Researcher: My target is a prophage protein: MTIWLTQAEADALLAMEKHRVDEQRWSLPDMGGGIVVPLVSADGDEAFHIDISRGRINLAKGKIQNRARTTMVLARIDFGGPPHRNPDDEEIACPHVHLYREGYGDRWAFPISPEVFTQPTDHWQTLVDFMRFCNVTRPPEFDRGLFT

The starting design is a 72-residue minibinder: QELSEEETEERIFQRLKELNPNVTREEFDKILEIFKEFLKAQGMEGSLKGEKAVQDPLVIPILPALLRKLNQ

In silico complex, binder last:
């Protein structure tokens, strides 16, 4: 068994339709907090997670990521933090999106598209856009009202 | 010799269809134009030409996302 995904596998998992696993309501994290929300593919055969965390010191800092098969980060959006240095030494400004690349894990970051992430300073809208990006069609229920 | 822009775009469409079988040519043309405008704004004009573009990491995850937004 490989310890990584081929690029074709990662692309398929990112595109795969994902649903909440139950009707639990989730509280979005406060400063320094995080939650891990399980998801399942529409056909029930693949497991995913959405991880949401907030910075401990900087109110604006946080990340949202999607993992497949417990450990494989498919995508992550980082906001409110420093630029990321890619394996080719190019720096990508925050906010940016990390995408799985075979041989690199989640080490590659890319500029965000304004057509996909329409309000990157609005943390709720960014979560909604990120879930759409990951093809979450039946998203978990979240309590809104978190600060931005 | 690199693929032409037209050949590259056709291959990208076929890859998108592998992940999104119901995509139409019309939908593809719309999202491709949006993606090209994004590339231009990033100083990456011409990135959708050649064999590397068919496998470009921005193309494959982003085009399905644009398709989902178009169909919402």
């Amino acid at each position: 068994m490989t310890i990584w995904l081929t690029q074709a596998e990662a692309d398929a998992l990112l595109a795969m339709e994902k649903h909440r696993v139950d009707e639990q309501r989730w509280s979005l994290p406060d400063m320094g907090g995080g939650i891990v929300v399980p998801l399942v593919s529409a056909d029930g055969d693949e497991a995913f997670h959405i991880d949401i965390s907030r910075g401990r010191i900087n109110l604006a800092k946080g990340k949202i990521q999607n993992r497949a098969r417990t450990t494989m980060v498919l995508a992550r959006i980082d906001f409110g933090g420093p630029p990321h240095r890619n394996p080719d030494d190019e720096e990508i400004a925050c906010p940016h999106v990390h995408l799985y690349r075979e041989g690199y894990g989640d080490r590659w970051a890319f500029p965000i598209s304004p057509e996909v992430f329409t309000q990157p300073t609005d943390h709720w809208q960014t979560l909604v856009d990120f879930m759409r990006f990951c093809n979450v069609t039946r998203p978990p229920e979240f309590d809104r009202g978190l600060f931005t | 010799q690199e693929l032409s822009e037209e050949e590259t775009e056709e291959r990208i469409f076929q890859r998108l269809k592998e992940l999104n079988p119901n995509v139409t040519r019309e939908e593809f043309d719309k999202i491709l134009e949006i993606f090209k405008e994004f590339l231009k704004a990033q100083g990456m004009e011409g990135s959708l030409k050649g064999e590397k573009a068919v496998q470009d990491p921005l193309v494959i995850p982003i085009l399905p996302a644009l398709l989902r937004k178009l169909n919402q």

How does it sit?

Modeller: The structures and binding effects I describe are all predictions, not measurements. The binder's fifth helix lays L58, P61, A65 and L66 across a nonpolar patch formed by target L99, F110, V116 and F133, while its R68 hydrogen-bonds to the target backbone. From the second helix, F38 rests against target loop P111 to P114. This design is our reference until a variant improves on it.

Researcher: How would Q42→E, P61→V and L66→M together change the binder's engagement with the target?

Modeller: They weaken predicted engagement. Originally, Q42 meets target P111, P61 meets target L99 and F133, and L66 meets target E115 and V116. The variant cannot be placed reliably, and this combination doesn't single out a culprit.

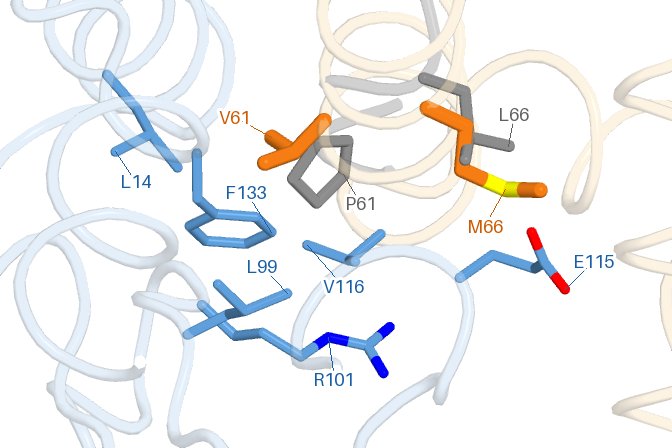
P61→V and L66→M, with old side chains gray, new ones orange, and target residues including L99, V116 and F133 blue. Only one of the repeated predictions is pictured each time, with dashes for its possible hydrogen bonds; some don't hold up in repeat predictions, and the text doesn't count them.

Researcher: Should I expect L66→M alone to boost binding?

Modeller: No, expect a decline. Leucine lies against target E115 and V116, whereas with methionine the binder's position is uncertain. A more flexible side chain may be a liability in this starting interface.

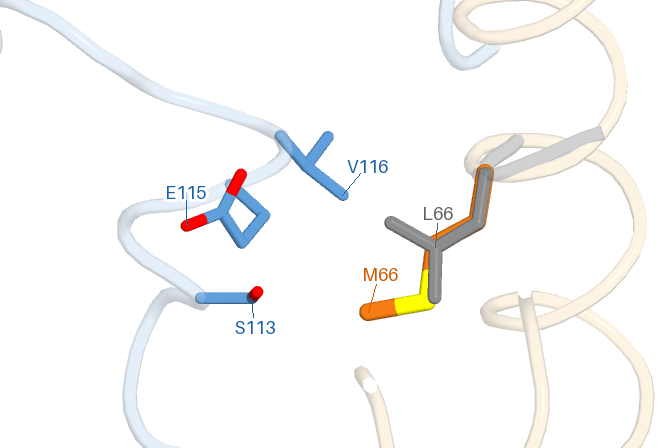
L66→M overlaid on the earlier design's pose, near target S113, E115 and V116.

Researcher: Classify the effect of P61→V alone on affinity: enhancing, neutral or detrimental?

Modeller: Detrimental, as modelled. Valine is chemically suited to proline's neighbours, target L99 and F133, but no dependable arrangement emerges, so contacts don't explain the loss.

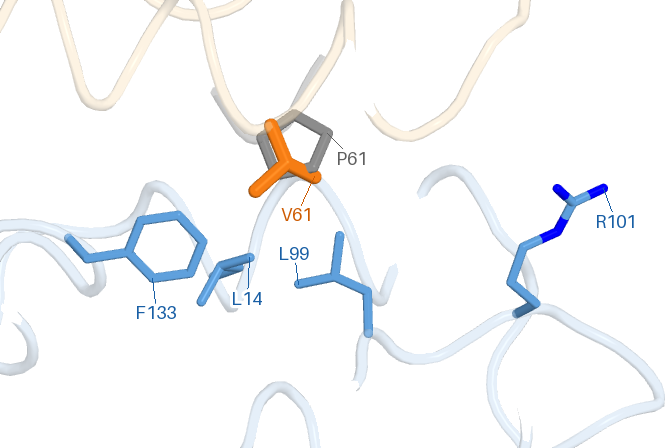
P61→V beside target L14, L99, R101 and F133.

Researcher: How would R68→F change engagement?

Modeller: It is predicted to weaken it. Arginine hydrogen-bonds to the backbone of target R132 and F133 and lies against N135. The new geometry is unresolved, but a phenyl ring cannot donate those bonds, which probably matters.

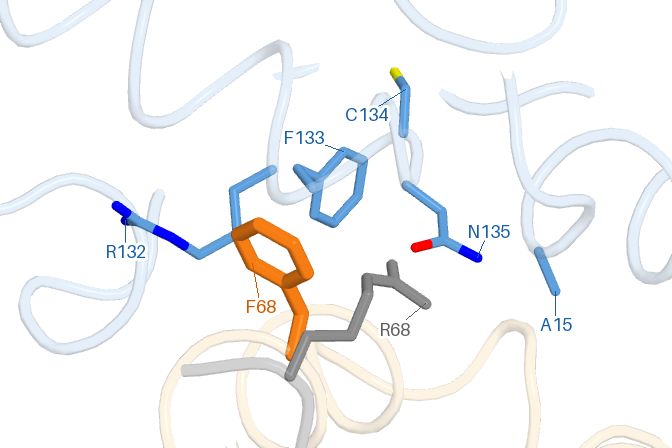
R68→F overlaid on the earlier design's pose, near target R132, F133 and N135.

Researcher: Should I expect a boost from P57→V, I60→Q and Q72→N?

Modeller: No, expect weaker binding. In the reference, P57 touches target R101 and F110, I60 touches target D11, and Q72 hydrogen-bonds to target R132. The shorter asparagine might not reach, but the new contacts are unclear and the replacements' effects can't be separated.

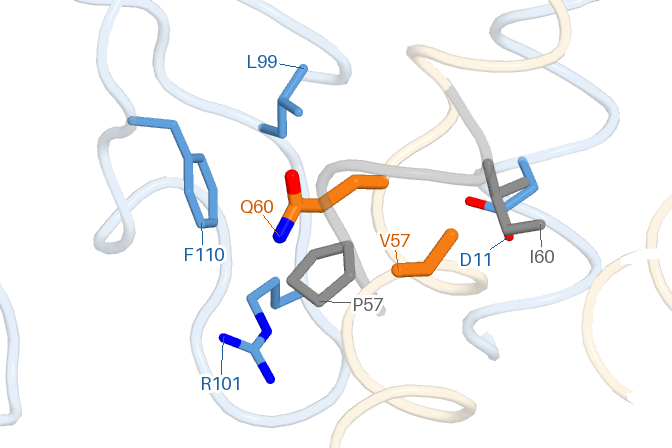
P57→V and I60→Q with target D11, L99, R101 and F110.

Researcher: Is P61→I enhancing, neutral or detrimental?

Modeller: Detrimental to predicted affinity, with no trustworthy placement. In this design, a bulky branched residue may fit poorly where proline meets target L99 and F133.

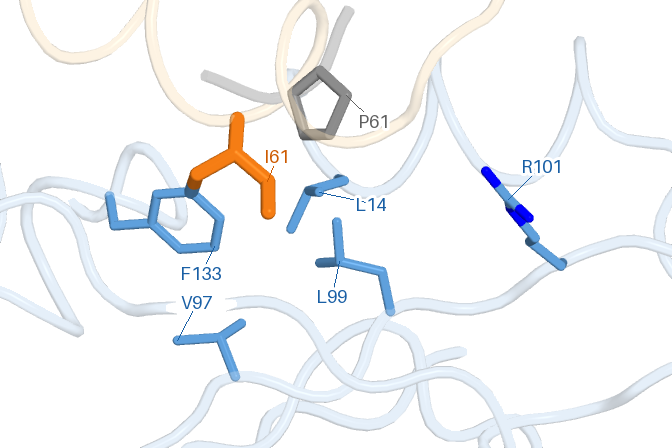
P61→I among target L14, V97, L99 and F133.

Researcher: What would P61→A do to engagement?

Modeller: It strengthens modelled engagement, and this variant becomes the reference. Alanine keeps the contacts with target L99 and F133, although binder L19 leaves target A12. The contacts show no obvious gain; perhaps a small residue that favors helices sits more comfortably here.

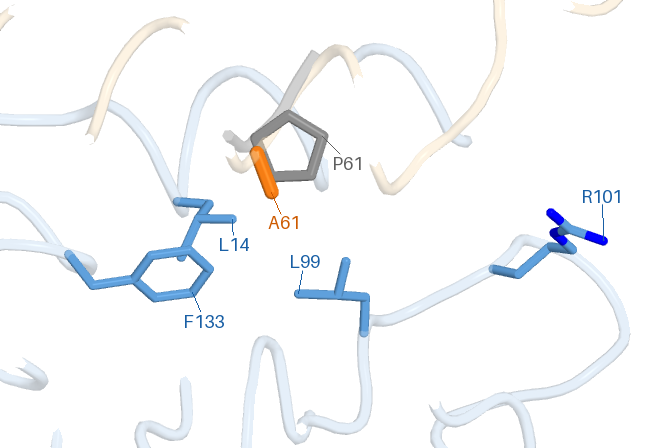
P61→A beside target L14, L99 and F133.

Researcher: Should I expect L58→F to boost binding?

Modeller: Yes, a large boost is predicted, so we carry it forward. Leucine touches only target F110, while phenylalanine reaches L99 too, suggesting that the broad ring covers this nonpolar surface better. The gain comes despite binder K69 losing its hydrogen bond to the backbone of target E115 and settling against the similarly charged target R132.

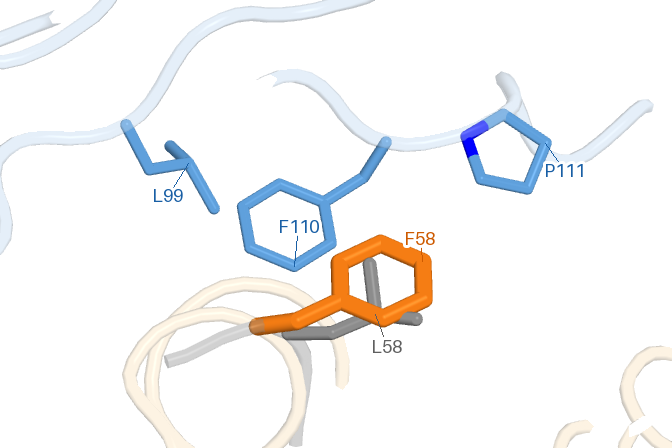
L58→F with target L99, F110 and P111.

Researcher: How would you classify F38→M?

Modeller: Strongly detrimental in the predictions. Phenylalanine spans target P111, I112, S113 and P114, and with methionine the binder finds no clear seat. A flexible chain probably cannot substitute for a flat ring against this proline-bearing loop.

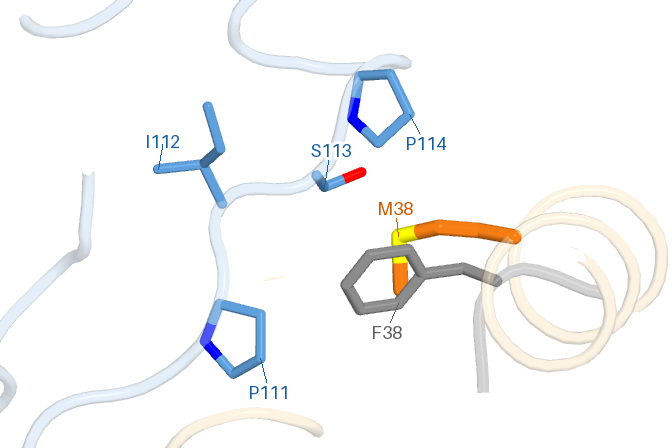
F38→M at target P111, I112, S113 and P114.

Researcher: How would F38→S change engagement?

Modeller: It greatly weakens predicted engagement. Serine only grazes target S113, P114 and E115, and binder Q42 loses target P111. Other contacts shift too, and binder K69 regains its backbone hydrogen bond, but that apparently cannot make up for the missing ring.

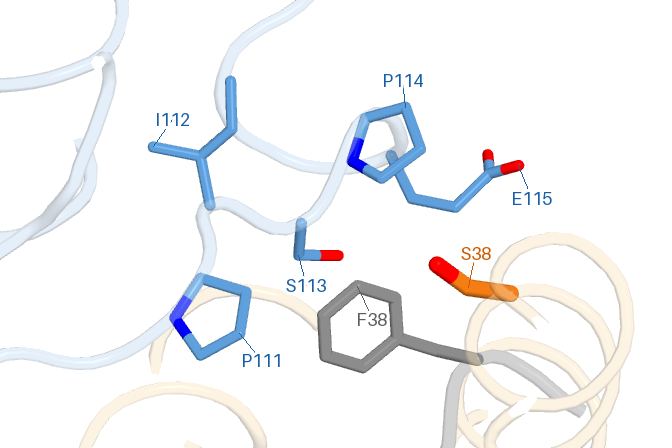
F38→S along target P111 to E115.

Researcher: Should I expect R68→A to improve binding?

Modeller: No, expect a steep decline. Alanine can neither make arginine's bonds to the backbone of target R132 and F133 nor match its reach toward N135. That is a likely cause, though the variant's placement is uncertain.

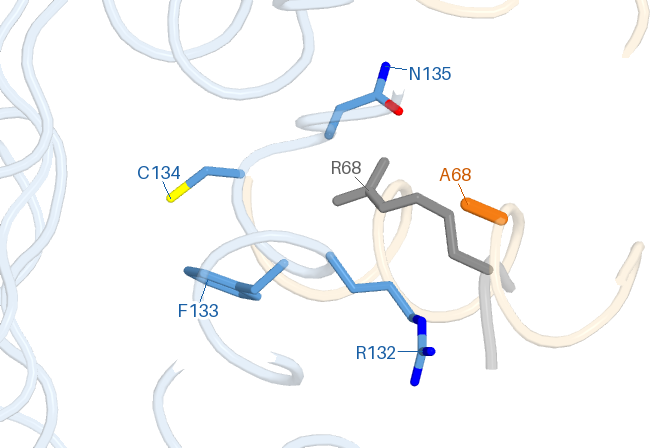
R68→A near target R132, F133, C134 and N135.

Researcher: Classify P64→L for me.

Modeller: Enhancing, by prediction, and it joins the reference. Proline has no steady partner, while leucine brushes target A15. Binder R68 gains a hydrogen bond to target N135, and K69 recovers its bond to the backbone of target E115. Meanwhile binder P57, I60 and I62 lose contact with target R101, D11 and V116, respectively. Removing a proline from the helix may matter more than leucine's light touch.

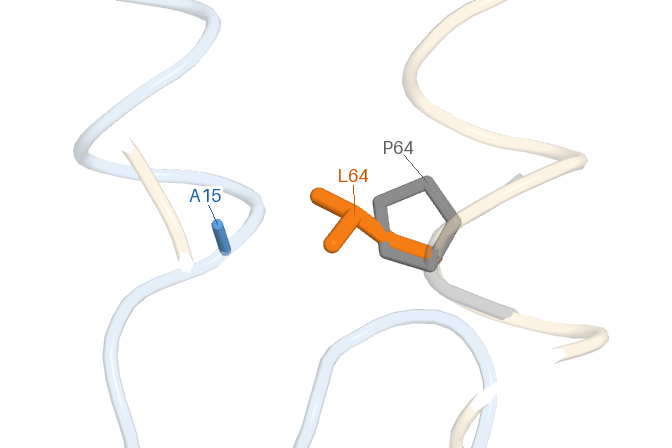
P64→L beside target A15.

Researcher: How would L19→A, D56→P and A65→R affect engagement?

Modeller: They sharply weaken it in the model, leaving no reliable arrangement. In the reference, L19 touches target A12 and A15, D56 forms a salt bridge with target R101, and A65 nestles against target V116 and F133. Trimming the leucine, removing the acid or putting a long charged chain into a nonpolar spot could each hurt; none is isolated.

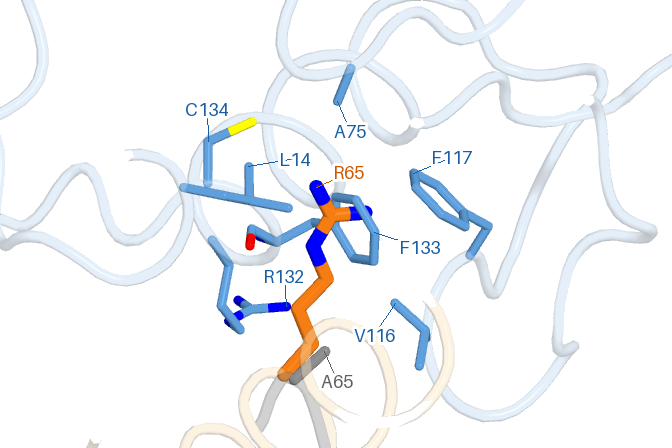
A65→R overlaid on the earlier design's pose, near target L14, V116 and F133.

Researcher: Should I expect L66→M to boost binding in the present reference?

Modeller: No, expect essentially no change, so leucine stays. It rests on target V116, whereas methionine skims S113, E115 and V116. The same replacement hurts the starting design, so the surrounding interface may now be more tolerant.

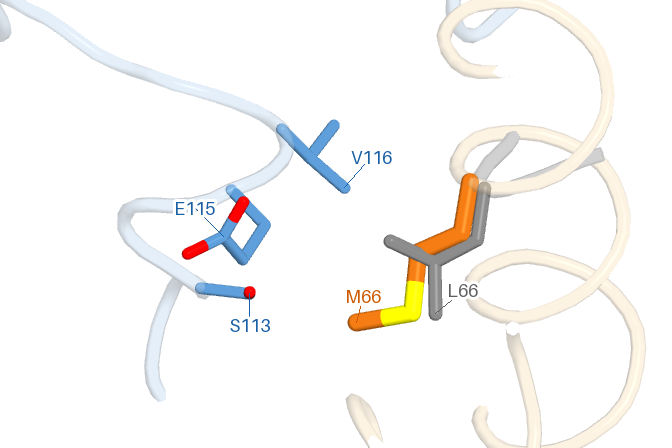
L66→M with target S113, E115 and V116.

Researcher: Are T8→V, Q42→E and A61→V together enhancing, neutral or detrimental?

Modeller: Enhancing for computed affinity, and all three are kept. Binder position 8 has no steady target contact either way, and position 42 stays on target P111. V61 adds target L14 to alanine's L99 and F133. Binder M44 and I62 pick up target P111 and F133, respectively, while F58 loses target L99, and binder R68 and K69 each lose a hydrogen bond to the target backbone.

Valine may fill its site better, but no replacement can take sole credit. Since V61 hurts the starting design, its fit probably depends on its surroundings, which now include binder F58 and L64.

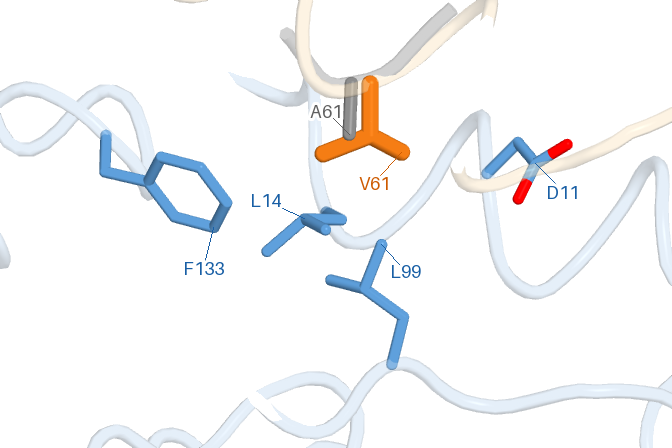
A61→V among target D11, L14, L99 and F133.

Researcher: How would F58→L change engagement now?

Modeller: It weakens predicted engagement, so phenylalanine stays. Both residues touch target F110, but with leucine, binder F38 loses target P114. The ring may help seat the wider interface even without reaching target L99.

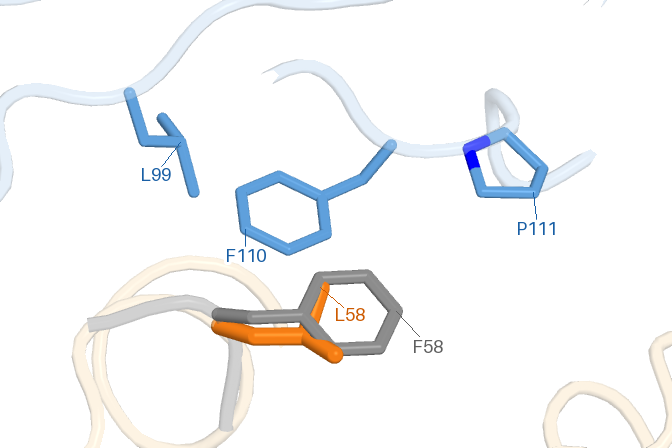
F58→L with target L99, F110 and P111.

Researcher: Which design comes out best overall?

Modeller: The one carrying T8→V, Q42→E, L58→F, P61→V and P64→L. Its interface is confidently modelled, and it is predicted to bind far better than the start.

Its sequence is: QELSEEEVEERIFQRLKELNPNVTREEFDKILEIFKEFLKAEGMEGSLKGEKAVQDPFVIVILLALLRKLNQ

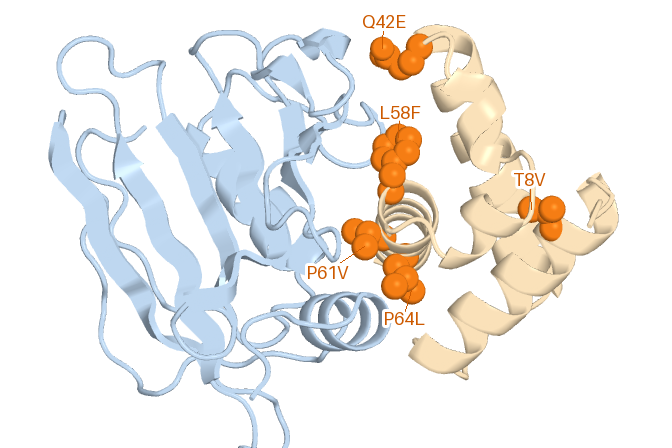
The final complex, with the target pale blue, the binder pale orange and side chains that differ from the start as orange spheres.

Researcher: So what does this target want from a binder?

Modeller: The predictions favor aromatic rings at binder positions 38 and 58, against target loop P111 to P114 and target F110, and arginine at 68 to hydrogen-bond to the backbone of target F133. Between these, they favor nonpolar side chains over target L14, L99, V116 and F133. That means alanine at binder position 61, or valine in the later setting, with A65 and L66 retained. Leucine is preferred to proline at 64, and the best design keeps the salt bridge from D56 to target R101.

They argue against methionine or serine at binder position 38, phenylalanine or alanine at 68, and branched residues at 61 in the starting helix. Methionine at 66 offers no predicted gain. Proline at 56 and arginine at 65 are suspect, though only on the evidence of a combined variant.